The target is an HPF/RaiA family ribosome-associated protein from a Flavobacteriales bacterium.

Target sequence: MHIQINTDKNIEGTEELAAHVRSVVEKSLEHFAERLTRVEVHLSDENADKSGTHDHTCTMEARPNGMEPFAATHKAANVHLAVDGAAQRLANKLRTRFGRLDDRLGAARLPFEDEKA

Starting binder sequence: NSRRRRRMIDRLTRRNKAAYMQFLELLIAYQDANDAEYATDDEEERKRFRAEKRAAKKEIKEIFRAN

Backbone model:
Amino acid sequence: MHIQINTDKNIEGTEELAAHVRSVVEKSLEHFAERLTRVEVHLSDENADKSGTHDHTCTMEARPNGMEPFAATHKAANVHLAVDGAAQRLANKLRTRFGRLDDRLGAARLPFEDEKA
Amino acid sequence: NSRRRRRMIDRLTRRNKAAYMQFLELLIAYQDANDAEYATDDEEERKRFRAEKRAAKKEIKEIFRAN
Repeated sequence: MHIQINTDKNIEGTEELAAHVRSVVEKSLEHFAERLTRVEVHLSDENADKSGTHDHTCTMEARPNGMEPFAATHKAANVHLAVDGAAQRLANKLRTRFGRLDDRLGAARLPFEDEKA
Repeated sequence: NSRRRRRMIDRLTRRNKAAYMQFLELLIAYQDANDAEYATDDEEERKRFRAEKRAAKKEIKEIFRAN
């Protein structure tokens, strides 16, 4: 499972932050890791230069082998909480989807299905 | 076709980050509606969630058509 980390605007992409994000993602998604090719992580801070509540956003996209991607997002007061929340939400989606795959055809394909090839 | 879809997503990721982030928001909306559709026993709620899925799917198609 490859983890790509992208920071936006006023978030400094330090090696320490990257290591933390990788650790959280690996831990949260460990049960799915063999089924995932890639996880994209996007971090942003909309209020970095303003006084007020901090809106750090973490959006994650997981790409399973031969399946549609899954995504989750979470906003929190700091980057660590945003990462934790997004990873938990993503893991919940994967658990729910894989748990239902055999009950239904796993037919929640990407929303842009092409017509017949 | 899963290979074609992956190429389209990879293209957005590399070429148009704003459109890619918009796609992710719509994908999340689609999947949340899908999860809610499977979780409910209420037929009227199920219909509403299917409609939300269709709307999100339509917007995702537009993003990829425009990019």

All structures and binding outcomes here come from computation, not from measurement.

Round 1. Tyr30, in the binder's second helix, makes no lasting contact with the target. Does Tyr30Ile leave predicted binding unchanged?

Result: No, predicted binding goes up, and this variant becomes the incumbent, the best design so far and the base for the next swap. Ile30 has no lasting contact either. Binder Arg5 gains a salt bridge to target Glu68, but the contacts offer no direct explanation for the swap's effect.

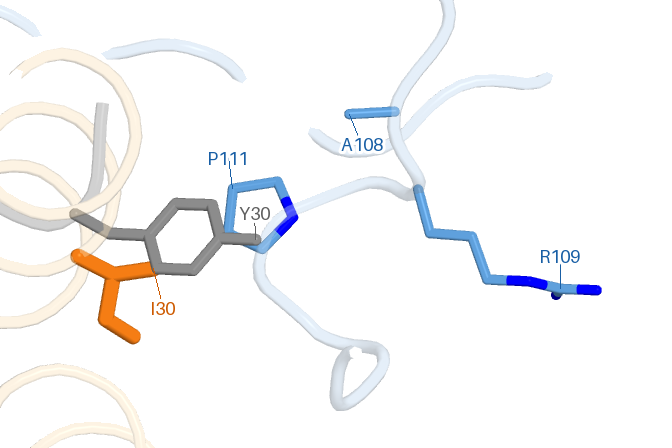
Tyr30Ile, with the old side chain in gray, the new one in orange, and target Ala108, Arg109 and Pro111 in blue. Throughout, dashed lines are the polar contacts of just the one model drawn; the text counts only contacts that most of the models share.

Round 2. Tyr38, in the binder's second helix, rests against target Arg100. Is Tyr38Arg an upgrade over the incumbent?

Result: No, it is predicted to be a sideways move, so Tyr38 stays. Arg38 still lies against target Arg100, and that retained contact may make up for bringing positive charges together.

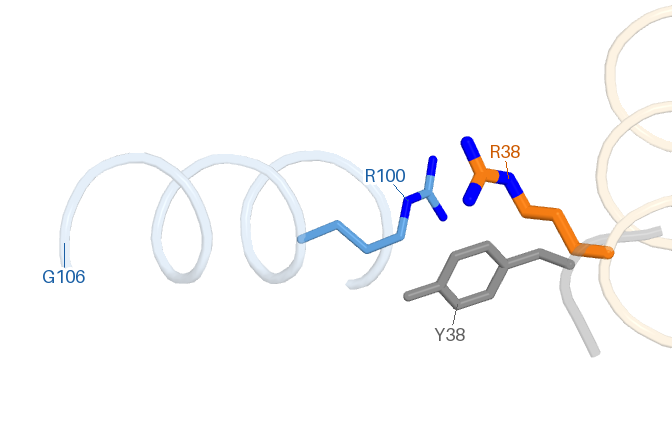
Tyr38Arg, with target Arg100 and Gly106.

Round 3. Arg5, in the binder's first helix, leans on target Glu68 and forms a salt bridge with it. How does Arg5Lys stack up against the incumbent?

Result: Roughly level in predicted binding, and the swap is not kept. Lys5 preserves the salt bridge, suggesting that either positive side chain serves.

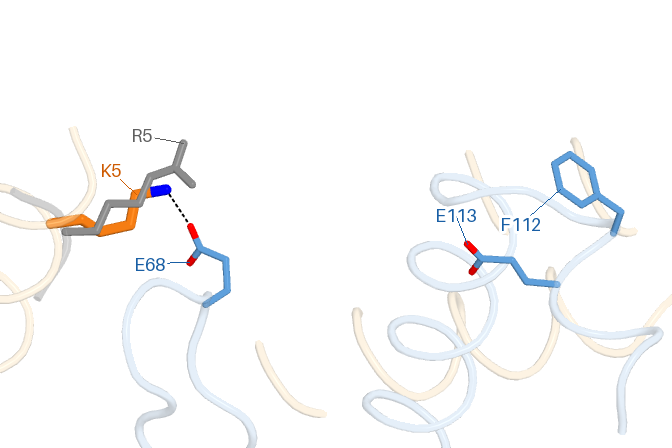
Arg5Lys, with target Glu68, Phe112 and Glu113.

Round 4. Binder Ser2, in the first helix, grazes target Gly66. Binder Gln31, in the second, sits against target Phe70 and hydrogen-bonds to the target's Ala71 backbone and Lys93. What do Ser2Thr and Gln31Trp together do to complex formation?

Result: It is predicted to be strongly disfavored, and both swaps are dropped. No reliable bound arrangement emerges. Bulky tryptophan probably cannot reproduce the glutamine's hydrogen bonds, though the pairing leaves the blame uncertain.

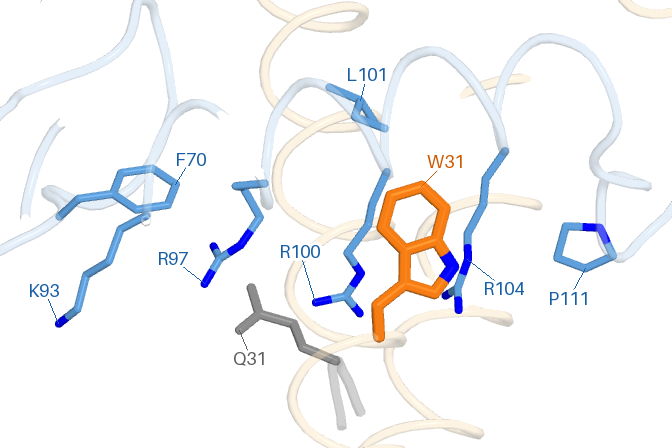
Gln31Trp, with target residues including Phe70, Lys93 and Arg97.

Round 5. In the binder's second helix, Tyr20 lies against target His42 and hydrogen-bonds to target Glu61, while Tyr38 meets target Arg100. How does a variant with Tyr20Phe and Tyr38Gln fare against the incumbent?

Result: It is predicted to fare far worse and is discarded. The binder cannot be placed with confidence. Phenylalanine lacks the hydroxyl that bonds to Glu61, and glutamine offers Arg100 no ring, so either loss could matter.

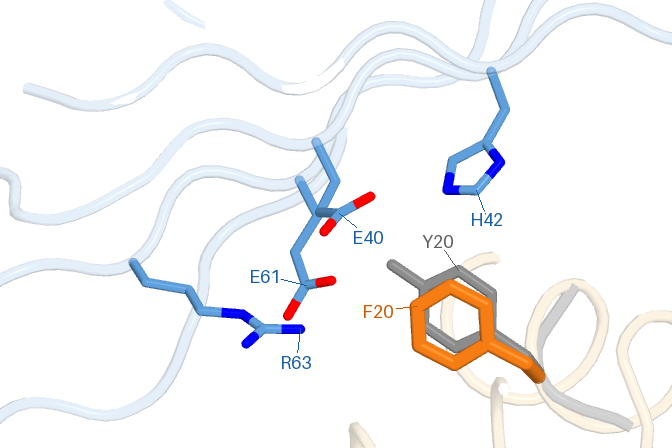
Tyr20Phe laid onto the incumbent's pose, with target Glu40, His42, Glu61 and Arg63.

Round 6. Binder Arg6, in the first helix, brushes target Thr37, Arg63, Pro64 and Gly66. Binder Asp35, in the second, forms a salt bridge with target Arg100. Do Arg6Thr and Asp35Leu make a stronger binder?

Result: No, predicted binding is equivalent, and the incumbent stands. Thr6 only skims target Arg63, as Leu35 does target Thr96. The binder shifts, settling its Ser2 against target Gly66 and breaking its Arg5 salt bridge to target Glu68. Gains and losses may cancel.

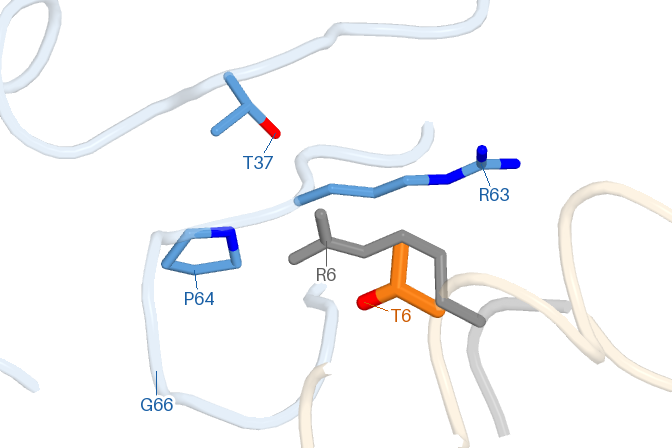
Arg6Thr, with target Thr37, Arg63, Pro64 and Gly66.

Round 7. Arg50, in the binder's third helix, has no persistent target contact. Does Arg50Val leave binding unchanged?

Result: Yes, predicted binding is essentially unchanged, and Arg50 remains. Valine finds no partner on the target either, which likely explains the indifference.

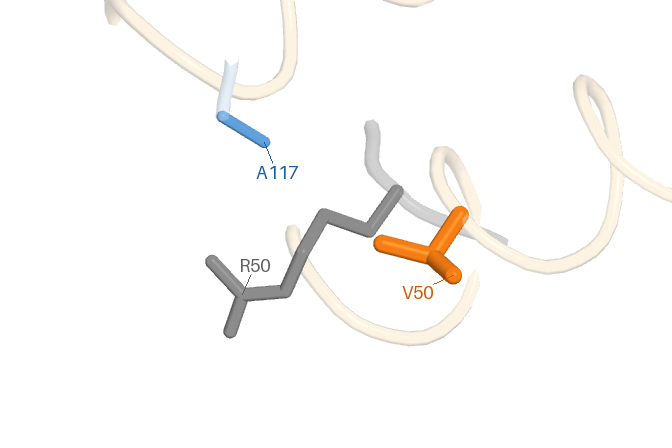
Arg50Val, with target Ala117.

Round 8. Binder Arg6 lightly touches target Thr37, Arg63, Pro64 and Gly66. Is Arg6Met an upgrade over the incumbent?

Result: No, the prediction is a sideways move, and the swap is set aside. Met6 nestles against target Arg63 and Pro69, but this flexible, nonpolar contact is apparently not enough to help.

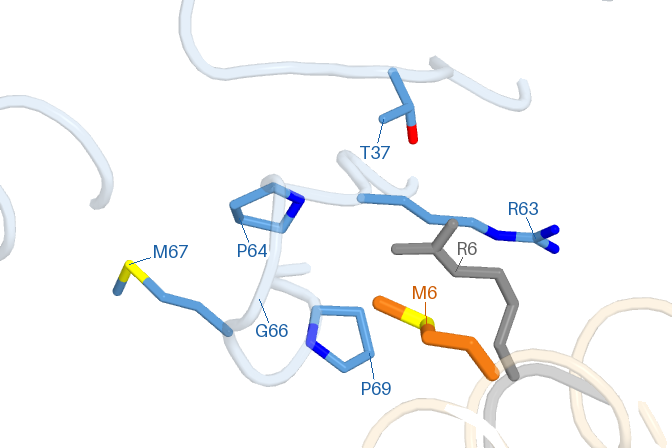
Arg6Met, with target residues including Arg63, Met67 and Pro69.

Round 9. Binder Arg6 still makes only those glancing contacts around target Arg63. How does Arg6Tyr stack up against the incumbent?

Result: Ahead of it in predicted binding, so Tyr6 is carried forward. It lies against target Arg63 and Pro69 and hydrogen-bonds to the target's Met67 backbone. The pose shifts, with binder Ser2 meeting target Gly66 and binder Tyr20 gaining a hydrogen bond to target His42. Methionine reaches Arg63 and Pro69 without benefit, so the rigid ring, its hydroxyl or both probably make the difference.

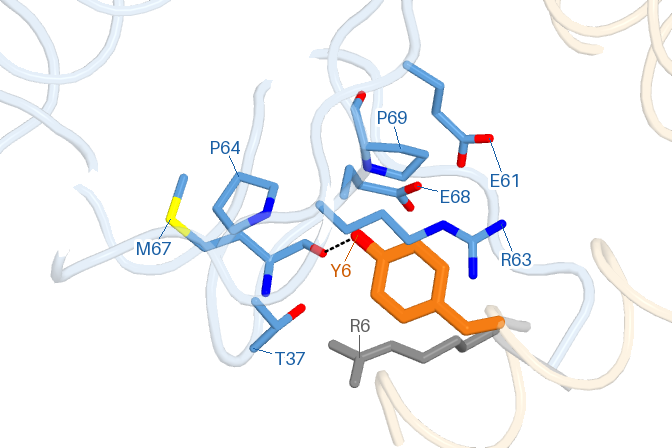
Arg6Tyr, with target residues including Arg63, Met67 and Pro69.

Round 10. Binder Tyr6 now contacts target Arg63, Pro69 and the Met67 backbone. What does Tyr6His do to complex formation?

Result: It is predicted to be disfavored, so Tyr6 stays. Of those partners, His6 keeps only Arg63, presumably because its smaller ring cannot span the site. Binder Arg5 also leaves target Glu68, and binder Asp10 comes near the like-charged target Glu40.

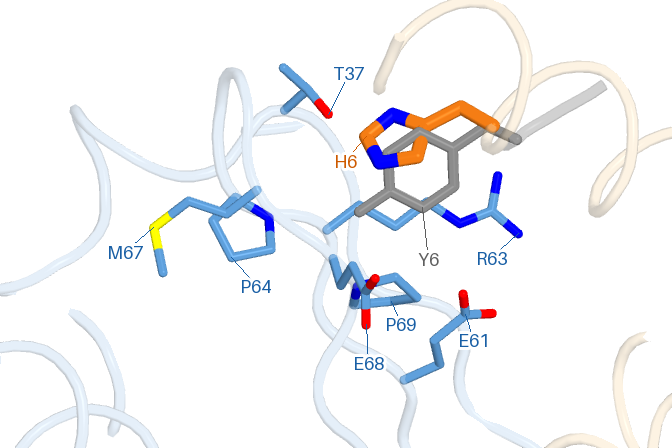
Tyr6His, with target residues including Arg63, Glu68 and Pro69.

Round 11. Neither Thr13 in the binder's first helix nor Asn34 in its second holds a steady target contact. How does a variant with Thr13Leu and Asn34Asp fare against the incumbent?

Result: It is predicted to fare better, and both swaps are kept. In a shifted pose, Leu13 presses against target His42, Asp34 forms salt bridges with target Arg97 and Arg100, and binder Asp35 gains one to Arg97. Added nonpolar contact and complementary charge are both plausible causes, and neither swap can be credited alone.

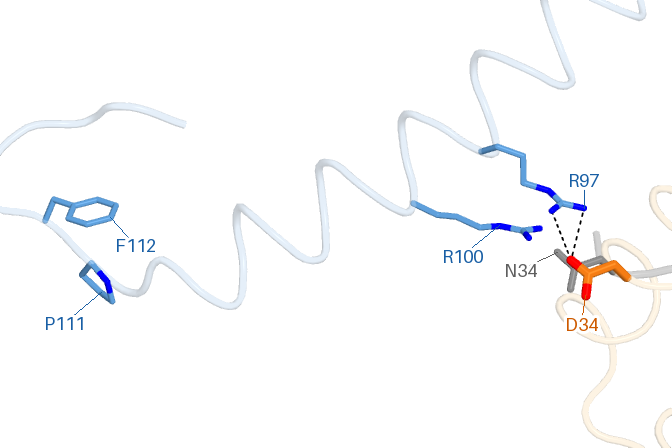
Asn34Asp, with target Arg97, Arg100, Pro111 and Phe112.

Round 12. Binder Arg5 rests against target Glu68. Is the Arg5Tyr variant a stronger binder than the incumbent?

Result: No, it is computed to be equivalent, and Arg5 stays. Tyr5 lies on target Pro69 instead, while binder Asp35 loses its salt bridge to target Arg97. Position 5 seems to accept quite different ways of touching this loop.

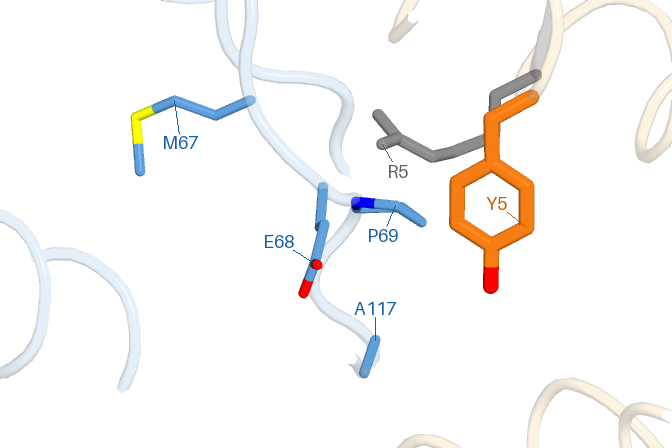
Arg5Tyr, with target Met67, Glu68, Pro69 and Ala117.

Round 13. Binder Gln31 sits against target Phe70 and hydrogen-bonds to target Lys93 and the backbone of target Pro69 and Ala71. Does Gln31Tyr leave binding unchanged?

Result: No, predicted binding falls sharply, with no dependable pose, and Gln31 is retained. This lone swap isolates the position. A slim amide can donate and accept several hydrogen bonds at once, which a large aromatic side chain probably cannot do in the same space. That also fits the earlier variant carrying Gln31Trp.

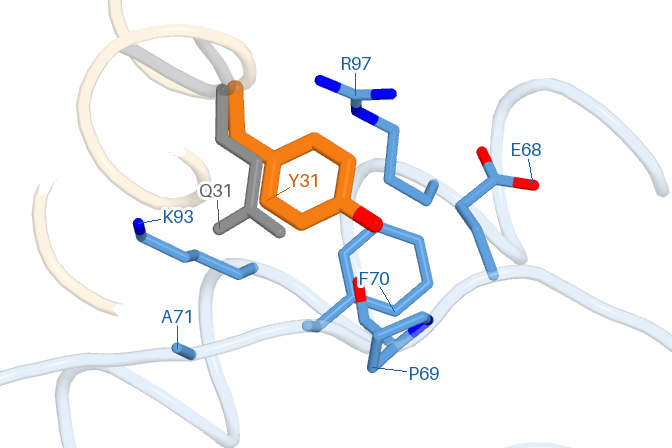
Gln31Tyr laid onto the incumbent's pose, with target residues including Pro69, Phe70, Ala71 and Lys93.

Round 14. In the binder's first helix, Tyr6 contacts target Arg63, Pro69 and the Met67 backbone, while Ile9 grazes target Glu61, Arg63 and Pro69. Is Tyr6Phe with Ile9Trp an upgrade?

Result: No, it is a large predicted downgrade, and neither swap is kept. Phe6 still meets Arg63 and Pro69 but loses the backbone hydrogen bond, and Trp9 leans on Pro69. Binder Ser2 loses its contact with target Gly66, and binder Tyr20 its hydrogen bond to target His42, perhaps because tryptophan crowds the interface.

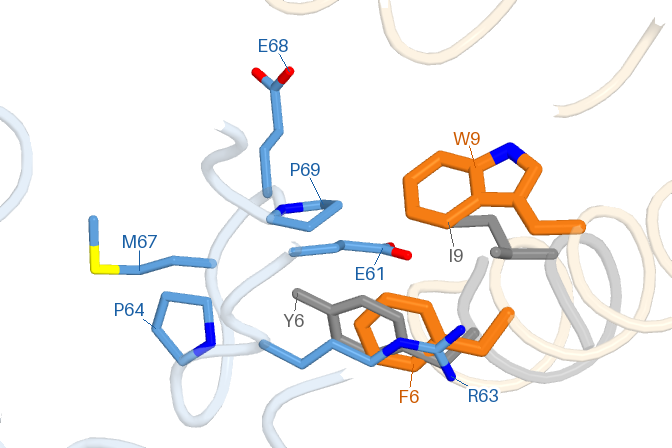
Tyr6Phe and Ile9Trp, with target residues including Arg63, Met67 and Pro69.

Round 15. Arg65, in the binder's third helix, has no regular partner on the target. How does Arg65Ala stack up against the incumbent?

Result: Roughly level in the prediction, so the incumbent holds. Ala65 likewise makes no steady contact. Binder Asp35 loses its salt bridge to target Arg97, again suggesting that this bridge is dispensable.

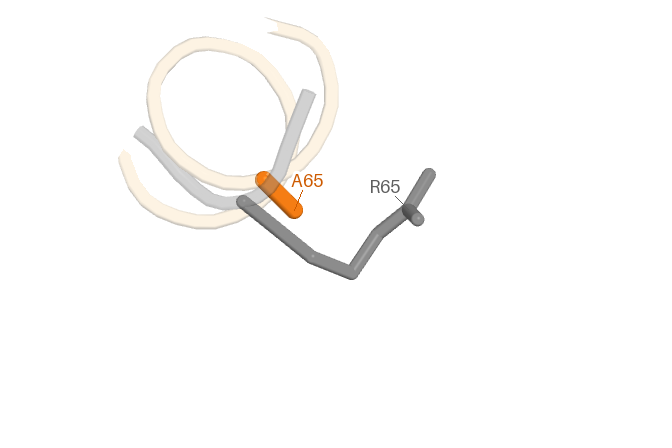
Arg65Ala, with no target residue close enough to be drawn.

Round 16. Binder Ile9 skims target Glu61, Arg63 and Pro69, and binder Asp35 forms salt bridges with target Arg97 and Arg100. What do Ile9Val and Asp35Ser do to complex formation?

Result: It is predicted to be strongly disfavored, with no trustworthy pose, and both swaps are dropped. Valine trims nonpolar bulk and serine removes a charge. The tolerated variant carrying Asp35Leu hints that Ile9Val contributes, but it has a different background, so the cause remains open.

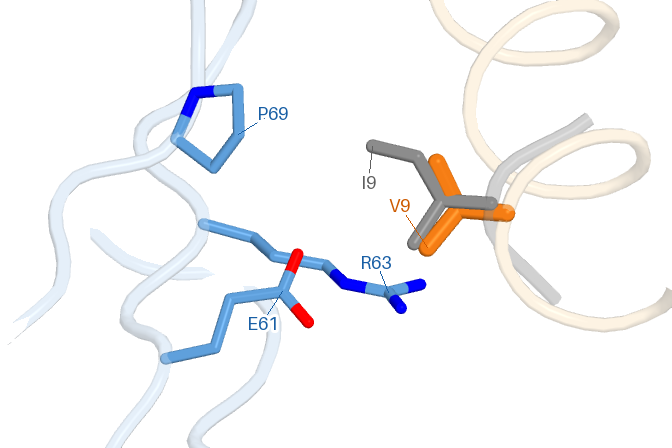
Ile9Val laid onto the incumbent's pose, with target Glu61, Arg63 and Pro69.

Round 17. Binder Tyr6 engages target Arg63, Pro69 and the Met67 backbone, while binder Ile9 brushes target Glu61, Arg63 and Pro69. How does Tyr6Phe with Ile9Leu fare against the incumbent?

Result: It is predicted to fare worse and is not adopted. Leu9 keeps the same light contacts, and Phe6 keeps Arg63 and Pro69 but lacks the hydrogen bond. The missing hydroxyl is a likely cause, though leucine's shape may contribute. Since round 14 shares Phe6, its steeper fall points to Trp9.

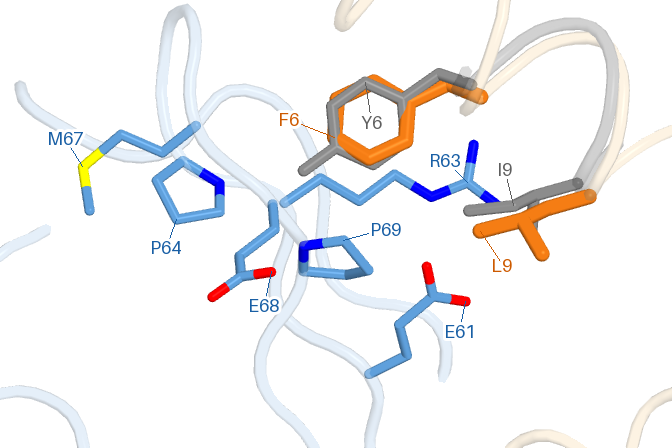
Tyr6Phe and Ile9Leu, with target residues including Glu61, Arg63, Met67 and Pro69.

The best design overall carries Arg6Tyr, Thr13Leu, Tyr30Ile and Asn34Asp, and is predicted to bind far better than the starting design.

Final sequence: NSRRRYRMIDRLLRRNKAAYMQFLELLIAIQDADDAEYATDDEEERKRFRAEKRAAKKEIKEIFRAN

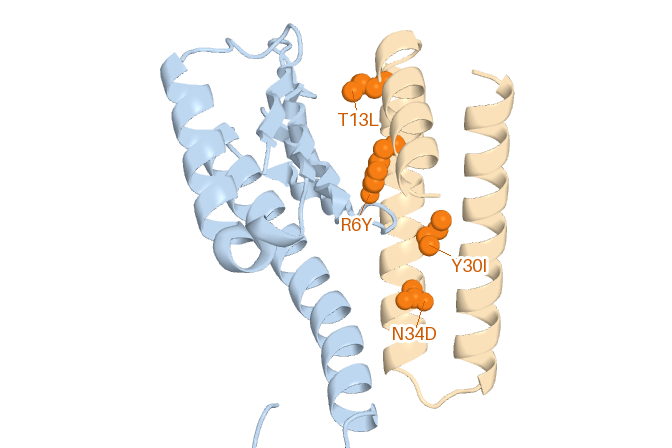
The whole final complex, with the target in pale blue, the binder in pale orange and the side chains that differ from the start as orange spheres.

The predictions favor a binder whose first two helices cover the target's strands and adjoining loop. On the first helix, that means tyrosine at 6, offering a ring to target Arg63 and Pro69 and a hydroxyl to the Met67 backbone, alongside Ile9, an acidic Asp10 facing target Arg63, and a nonpolar Leu13 on target His42.

On the second helix, they favor Tyr20 hydrogen-bonding to target His42 and Glu61, and above all the amide of Gln31. The binder's nonpolar Met21, Leu24, Leu27 and Ile28, never varied here, cover the strands and target Pro69. Its acidic Asp32, Asp34 and Asp35 complement Lys93, Arg97 and Arg100 on the target's helix, with binder Tyr38 resting on Arg100. Isoleucine is preferred to tyrosine at binder position 30, for unclear reasons.

Binder positions 5, 50 and 65 appear tolerant. The predictions argue against large aromatics at 31, tryptophan at 9 and histidine at 6. On the less certain evidence of paired swaps, they also discourage other changes to Ile9 and removing the hydroxyl from Tyr6 or Tyr20.